The target was an esterase from Pseudomonadota.

Target sequence: MAPLDSMDAYIAYAEKQAAFVSQVSLYTYIKTRAGTQWPKLFEDETYLKSMKMARWHIFGAAVADLSIYLGAMLVKRGAADARTAQDLSRQVIIRILSNYQQDDIPAKDFAEMTDEGLLRCDHADWTELAEGPAAFQPSADALIRWAPIADELKTLDEEIVRNSIHMRWINVRRDIKDNLVADAVIASA

Starting minibinder sequence: MEEEIKKLKKEVDKFIEEYPLSKEEISALKKLIRQLEKYVEEGKVKYIPKNISEFLKWIDENNQ

Predicted structure:
Amino acid sequence: MAPLDSMDAYIAYAEKQAAFVSQVSLYTYIKTRAGTQWPKLFEDETYLKSMKMARWHIFGAAVADLSIYLGAMLVKRGAADARTAQDLSRQVIIRILSNYQQDDIPAKDFAEMTDEGLLRCDHADWTELAEGPAAFQPSADALIRWAPIADELKTLDEEIVRNSIHMRWINVRRDIKDNLVADAVIASA
Amino acid sequence: MEEEIKKLKKEVDKFIEEYPLSKEEISALKKLIRQLEKYVEEGKVKYIPKNISEFLKWIDENNQ
């Protein structure tokens, strides 16, 4: 994969990965539960709206997770101080989410999601790079919360669903660690 | 240690069977198992994760 050697490169990568992981994780879970009936769910206007709302919330949480991960990585590698990490992480969230005005999500919910991500950046401990399940827990929480699946089934499914998205994030974080050129990202900022 | 690794591999196989993963995802998971095996051979591991959740947590917590 190409090096992540600028803010533009990281933002493009993070947007792509957030979109991919949110969509694959959500739709895989729905298809697993619906079995052969899943195409009919995608034709139901009410269910489709619920799926789109879920995908958006998981995506927003994922963007924030990836944004904070960048800032923490820059600090860990000695390329940025905490204030710079906060500012750049906020920039990632703003630049990605500002590209998405969706008619099927109320503008108020969009603004709240953006503000929630920015608040996370403002309160992050930049000296502690979160590896493990906690690092990207908010996007996993969003998947469980927003998936349009009955709560009783979600209780039974939670561990396996969390494991699946966690494994996807392990791969994404490995790619970031292997390809991020922290000093080049800072120079481009 | 060998018996515990064998049990973990069975848990990984069960996860793959119970949840549809892509070919690339399955390959990545098998690569992570080999990484654990290497660490055990090198004496860097105190215990073997008992299930997939503990395994993924171990992988995450033990960075390169």
């Amino acid at each position: 994969m190409a090096p992540l050697d600028s803010m533009d490169a990281y933002i493009a990568y993070a947007e792509k990965q957030a979109a991919f992981v949110s969509q694959v994780s959500l739709y895989t879970y729905i298809k697993t539960r619906a079995g052969t009936q899943w195409p009919k769910l995608f034709e139901d206007e009410t269910y489709l709206k619920s799926m789109k709302m879920a995908r958006w919330h998981i995506f927003g949480a994922a963007v924030a997770d990836l944004s904070i991960y960048l800032g923490a990585m820059l600090v860990k590698r000695g390329a940025a101080d905490a204030r710079t990490a906060q500012d750049l992480s906020r920039q990632v969230i703003i630049r990605i989410l500002s590209n998405y005005q969706q008619d099927d999500i109320p503008a108020k919910d969009f603004a709240e999601m953006t503000d929630e991500g920015l608040l996370r950046c403002d309160h992050a401990d930049w000296t502690e790079l979160a590896e493990g399940p906690a690092a990207f827990q908010p996007s996993a929480d969003a998947l469980i919360r927003w998936a349009p699946i009955a709560d009783e089934l979600k209780t039974l499914d939670e561990e396996i669903v969390r494991n699946s998205i966690h494994m996807r994030w392990i791969n994404v974080r490995r790619d970031i660690k292997d390809n991020l050129v922290a000093d080049a990202v800072i120079a481009s900022a | 240690m060998e018996e515990e690794i064998k049990k973990l591999k069975k848990e990984v196989d069960k996860f793959i069977e119970e949840y549809p993963l892509s070919k690339e995802e399955i390959s990545a998971l098998k690569k992570l198992i080999r990484q654990l095996e290497k660490y055990v051979e090198e004496g860097k591991v105190k215990y073997i994760p008992k299930n997939i959740s503990e395994f993924l947590k171990w992988i995450d917590e033990n960075n390169q």

All structures and binding outcomes described here were predicted by a model, and none was measured in an experiment.

The first design, L56I/Q64D, came out behind the starting binder in the prediction. Leu56, on the binder's third helix, had rested against the target's Asn163, His166, Met167 and Ile170, while the terminal Gln64 had only grazed target Arg174 and Lys177. The variant could not be placed reliably on the target, so neither substitution could be singled out. The starting binder remained the running best.

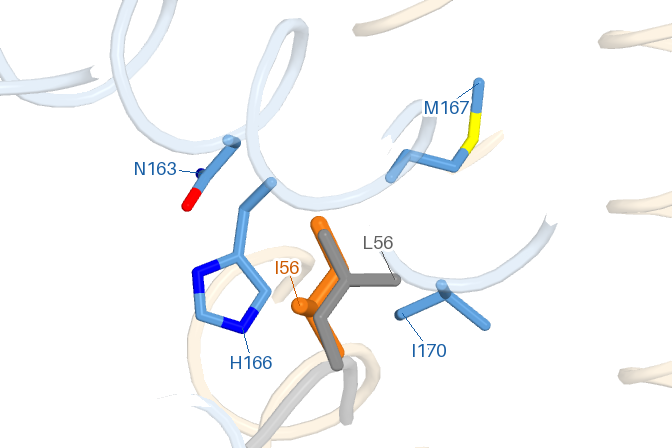
L56I is shown with target Asn163, His166, Met167 and Ile170, with the old side chain in gray, the new one in orange and target residues in blue. The close-ups each come from a single predicted structure, whose polar contacts are dashed; the text counts only contacts that most of the models share.

L56M, tried alone, was predicted to bind worse and was dropped. Again the model settled on no trustworthy binding mode. Methionine is hydrophobic like leucine but longer and more flexible, which suggested that the target patch around Met167 and Ile170 was sensitive to shape as well as nonpolar character.

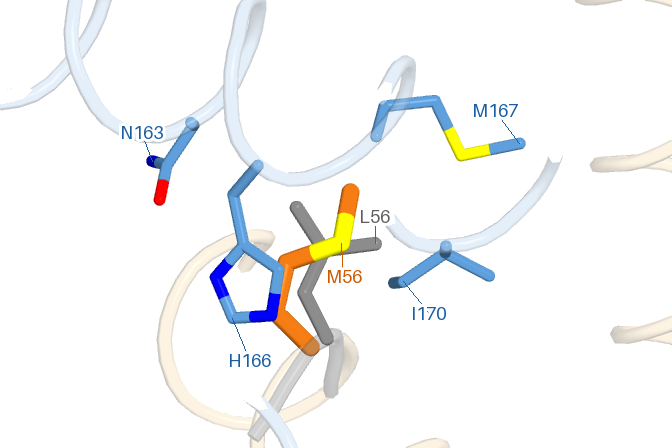
L56M is shown beside target Asn163, His166, Met167 and Ile170.

N63D, at the end of the third helix, was predicted to be helpful and became the running best. Asn63 had made only glancing contact with target Lys76, Glu131 and Lys177. Asp63 lay against target Arg174, formed a salt bridge with it and made a backbone hydrogen bond to Lys177. The binder's Gln35 also gained a hydrogen bond to Arg174, and its Gln64 settled against target Glu131. Aspartate is nearly the same size as asparagine, so the likely benefit was a negative charge beside basic target residues.

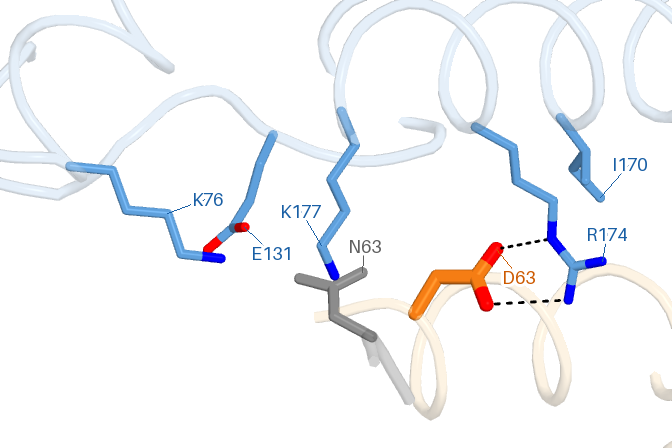
N63D is shown with target Lys76, Glu131, Ile170, Arg174 and Lys177.

On the second helix, L32Y was predicted to be harmful. Leu32 had scarcely reached target Arg174, whereas the tyrosine packed against it and hydrogen-bonded to it. However, binder Gln35 lost its own bond to that arginine, and binder Gln64 lost contact with target Glu131. The bulky ring may have disturbed more than it added, and the running best kept Leu32.

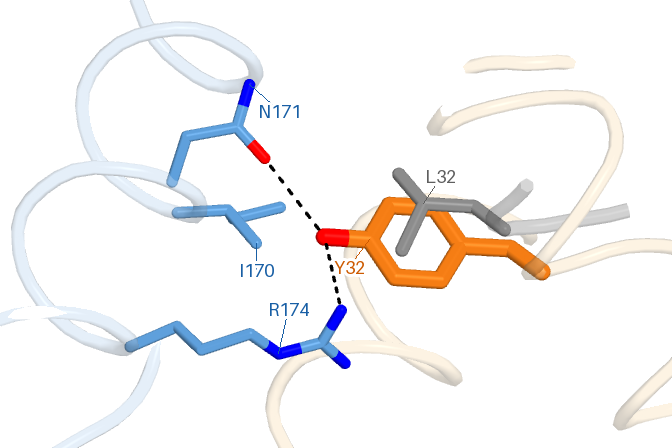
L32Y is shown near target Ile170, Asn171 and Arg174.

The Y47K/I52V design came out ahead in the prediction, and both substitutions were carried forward. Binder position 47, in a loop, had no lasting contact with the target as either tyrosine or lysine. On the third helix, the smaller Val52 leaned on target Asn163 just as Ile52 had. The contacts did not explain the gain, and neither substitution was tested alone.

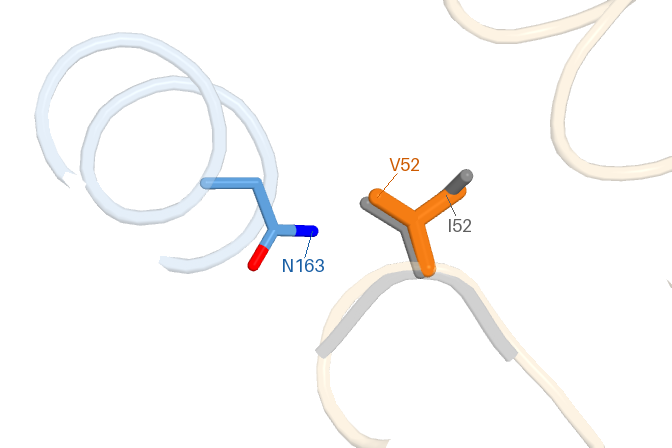
I52V is shown next to target Asn163.

With L21A, predicted binding was far worse, and the design was set aside. Leu21, in the loop between the binder's first two helices, had packed against target Met167. Alanine kept no stable contact, and the neighbouring binder Pro20 came away from target Thr28. A methyl group was probably too short to reach the methionine, leaving the loop without a hydrophobic anchor.

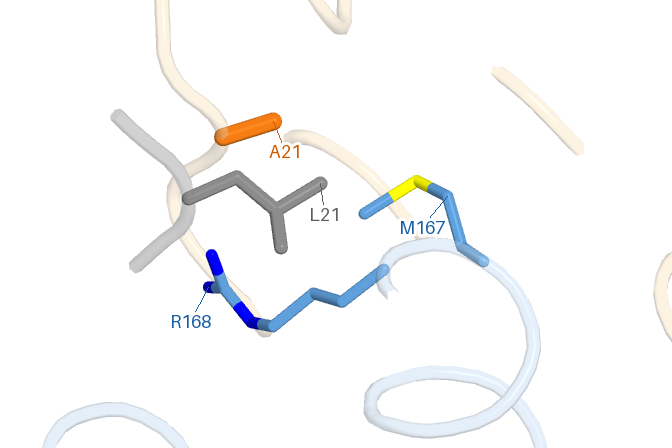
L21A is shown with target Met167 and Arg168.

L32D was predicted to bind better and joined the running best. Where leucine had only brushed target Arg174, aspartate formed a salt bridge, adding to the acidic character that binder Asp63 had brought to this region. The hydrogen bond from binder Gln35 to Arg174 disappeared, as it had with tyrosine, so that loss alone did not decide the outcome. The comparison suggested that position 32 gained more from a complementary charge than from a large ring.

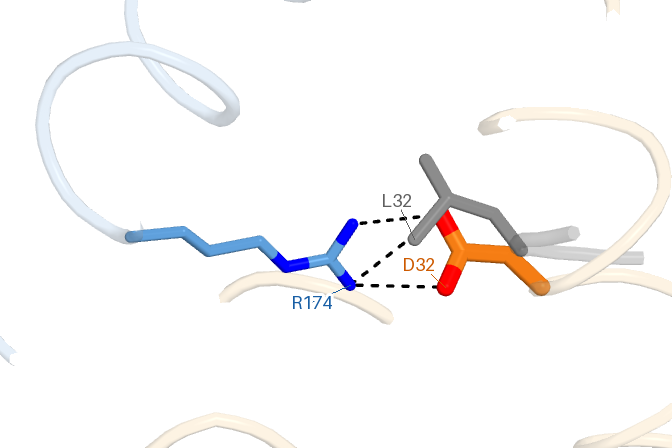
L32D is shown beside target Arg174.

F15L/L56I fell far behind in the prediction and was not kept. Phe15, on the first helix, had covered target Ile160, Asn163 and Ser164, whereas Leu15 met Ile160 and Met167. Binder Ile56 kept target His166, Met167 and Ile170 but exchanged Asn163 for Gly132 and Pro133. New contacts appeared at binder Glu18, Lys57 and Asp60, yet binder Leu21 and Glu25 no longer packed against Met167, and Asp60 lost its hydrogen bond to His166. Such widespread changes suggested that the binder had shifted on the target, though the cost could not be divided between the substitutions.

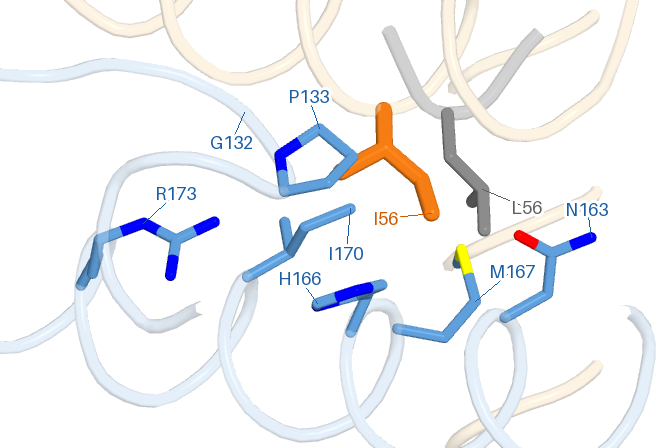
L56I is shown among target Gly132, Pro133, Asn163, His166, Met167, Ile170 and Arg173.

The pair L21W/E25V was predicted to be very harmful, leaving the running best unchanged. Trp21 lay against target Ser164 and Arg168 in place of Met167. Val25, on the second helix, still touched Met167 but could not replace the glutamate's salt bridge to target Arg168. An oversized loop residue, the missing charge or both could have been responsible.

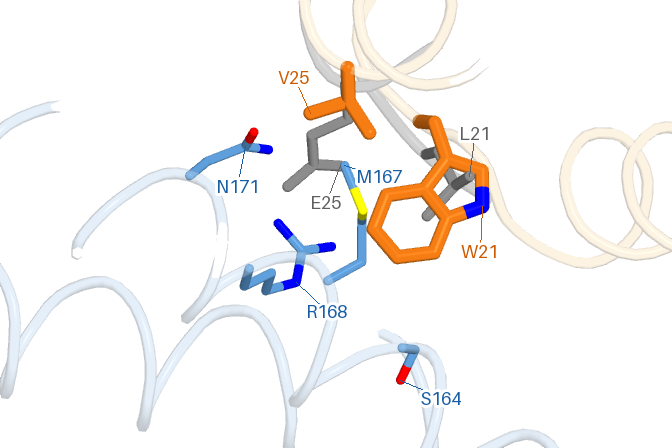
L21W/E25V is shown with target Ser164, Met167, Arg168 and Asn171.

A28Q, also on the second helix, came out ahead in the prediction and was adopted. Ala28 had been just within reach of target Asn171, and the longer glutamine only skimmed Asn171 and Arg174. Elsewhere, binder Tyr19 gained contact with target Val161. An amide may have suited these polar neighbours, but such light contacts offered no firm explanation.

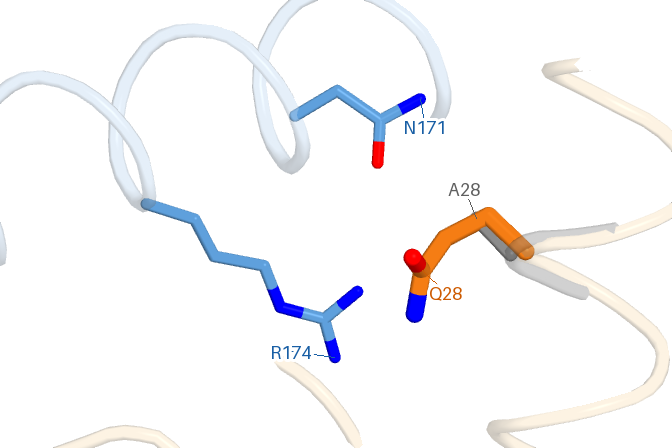
A28Q is shown near target Asn171 and Arg174.

The charge reversal E25K was predicted to bind far worse and was discarded. Glu25 had packed against target Met167 and Arg168 and formed a salt bridge with the latter. Lys25 made only marginal contact with those residues and Asn171, while binder Tyr19 lost target Thr32 and Val161. Lysine probably replaced attraction to the arginine with repulsion. Together with the valine design, this pointed to a need for an acid at position 25.

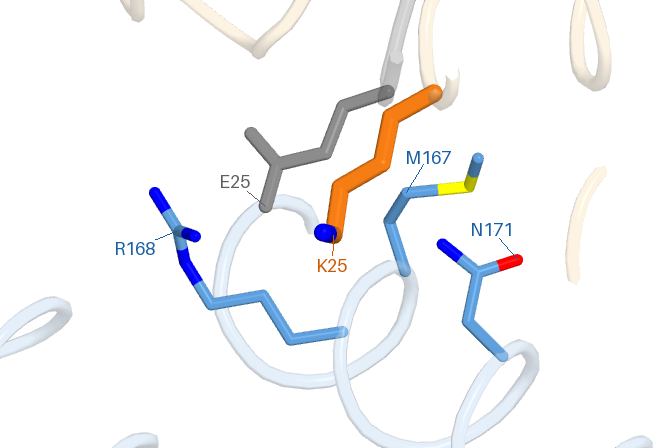
E25K is shown beside target Met167, Arg168 and Asn171.

K9L/Y19A/Q28F/K30Y came out far behind in the prediction, and none of it was retained. Tyr19, at the end of the first helix, had spread across target Thr28, Thr32, Ile160, Val161 and Ser164, while alanine only grazed Ile160 and Ser164. Binder Phe28 hardly touched target Asn171, and binder positions 9 and 30 had no persistent target contact before or after. The binder's Pro20 traded packing against target Thr28 for a backbone hydrogen bond to Arg168, and its Glu18 gained contact with target Ile160. Losing the tyrosine ring was the most visible change, but this design could not establish it as the cause.

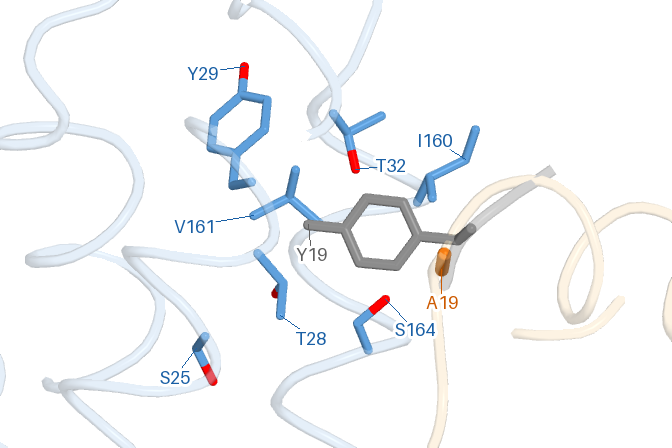
Y19A is shown with target Thr28, Thr32, Ile160, Val161 and Ser164 among the surrounding residues.

I16A/Y19A/K57N/Q64N was predicted to bind better and became the running best. Ala19 again gave up the tyrosine's broad packing, but here it made a backbone hydrogen bond to target Thr32. At the binder's terminus, Asn64 stayed against target Glu131 and added hydrogen bonds to that residue's backbone and to target Lys177. Binder position 16 still had no steady contact, and position 57 still only brushed target His166. The new hydrogen bonds may have contributed, although no substitution was isolated. Tyr19 was evidently dispensable in this setting, so the preceding design's large loss probably depended on the substitutions that accompanied Y19A.

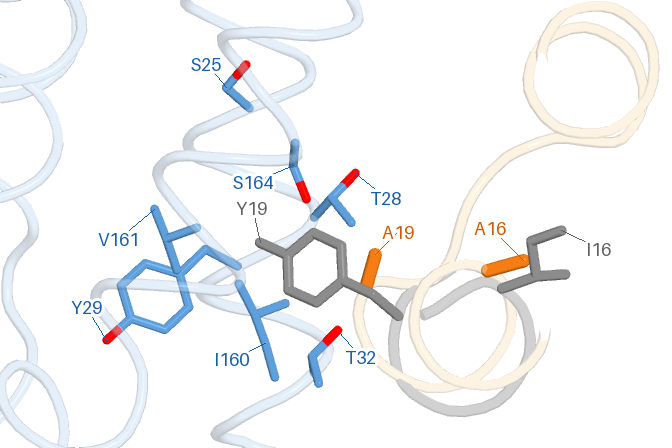
Y19A and I16A are shown with target Ser25, Thr28, Tyr29, Thr32, Ile160, Val161 and Ser164.

E61K was predicted to be harmless but brought no gain, so the running best kept Glu61. Neither side chain at this third-helix position engaged the target consistently, which probably explained why reversing a charge mattered so little here.

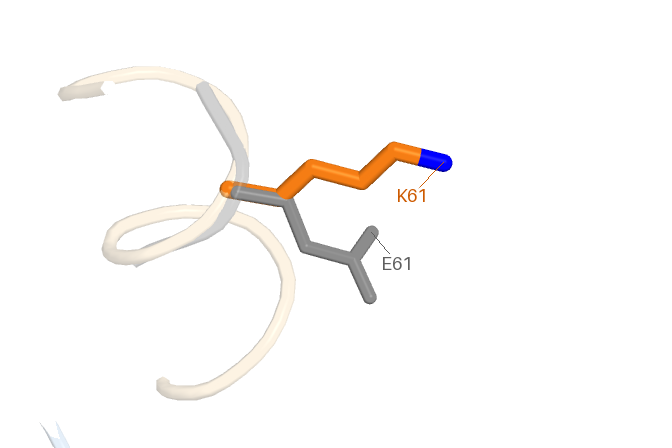
E61K is shown with no target residue close enough to be drawn.

L21Y was predicted to be very harmful and was rejected. Leu21 had sat against target Met167, and with tyrosine the model found no dependable arrangement of the complex. Alanine, tyrosine and tryptophan (the last alongside E25V) had all fared badly here, suggesting that the site preferred a medium-sized aliphatic side chain.

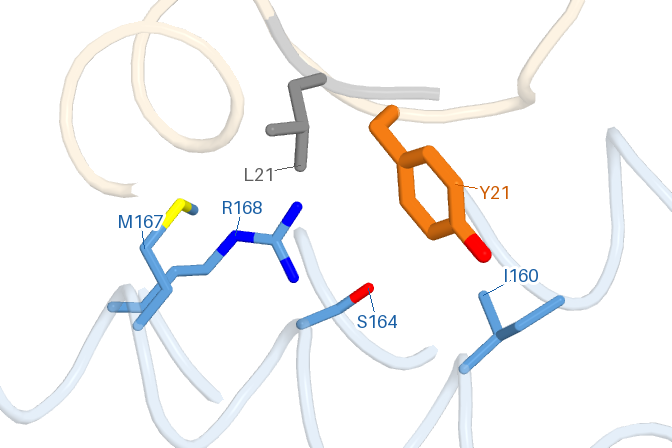
L21Y is shown laid onto the earlier design's pose, with target Ile160, Ser164, Met167 and Arg168.

The overall best design carried I16A/Y19A/A28Q/L32D/Y47K/I52V/K57N/N63D/Q64N. It was predicted to bind far better than the starting binder, and its interface was modelled with confidence.

Final sequence: MEEEIKKLKKEVDKFAEEAPLSKEEISQLKKDIRQLEKYVEEGKVKKIPKNVSEFLNWIDENDN

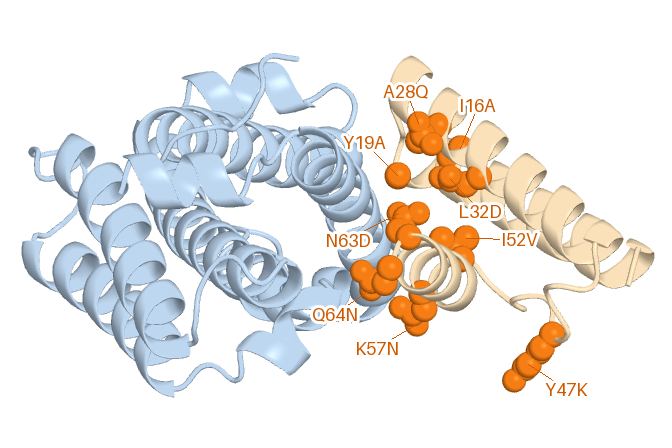
The whole final complex is shown with the target in pale blue, the binder in pale orange and the side chains that differ from the start as orange spheres.

The predictions favored a closely fitted hydrophobic centre over the target's helical stretch from Ile160 to Ile170. Binder Leu21, Leu29 and Leu56 gathered around target Met167, flanked by binder Phe15, Val52 and Ile59. Leucine was the preferred residue among those tried at positions 21 and 56. Phe15 was changed only alongside L56I, and Leu29 and Ile59 were never varied, so the case for them rested mainly on contacts.

Around that centre, the predictions favored acids facing the target's arginines: binder Glu25 for Arg168, Asp32 and Asp63 for Arg174, and the unvaried Asp60 for Arg173. At the edges, smaller residues that made hydrogen bonds were accommodated, with binder Ala19 reaching target Thr32 through the backbone and binder Asn64 reaching target Glu131 and Lys177. The changes to avoid, by these predictions, were a tiny or aromatic residue at binder position 21, isoleucine or methionine at 56, loss of the acid at 25 and tyrosine at 32.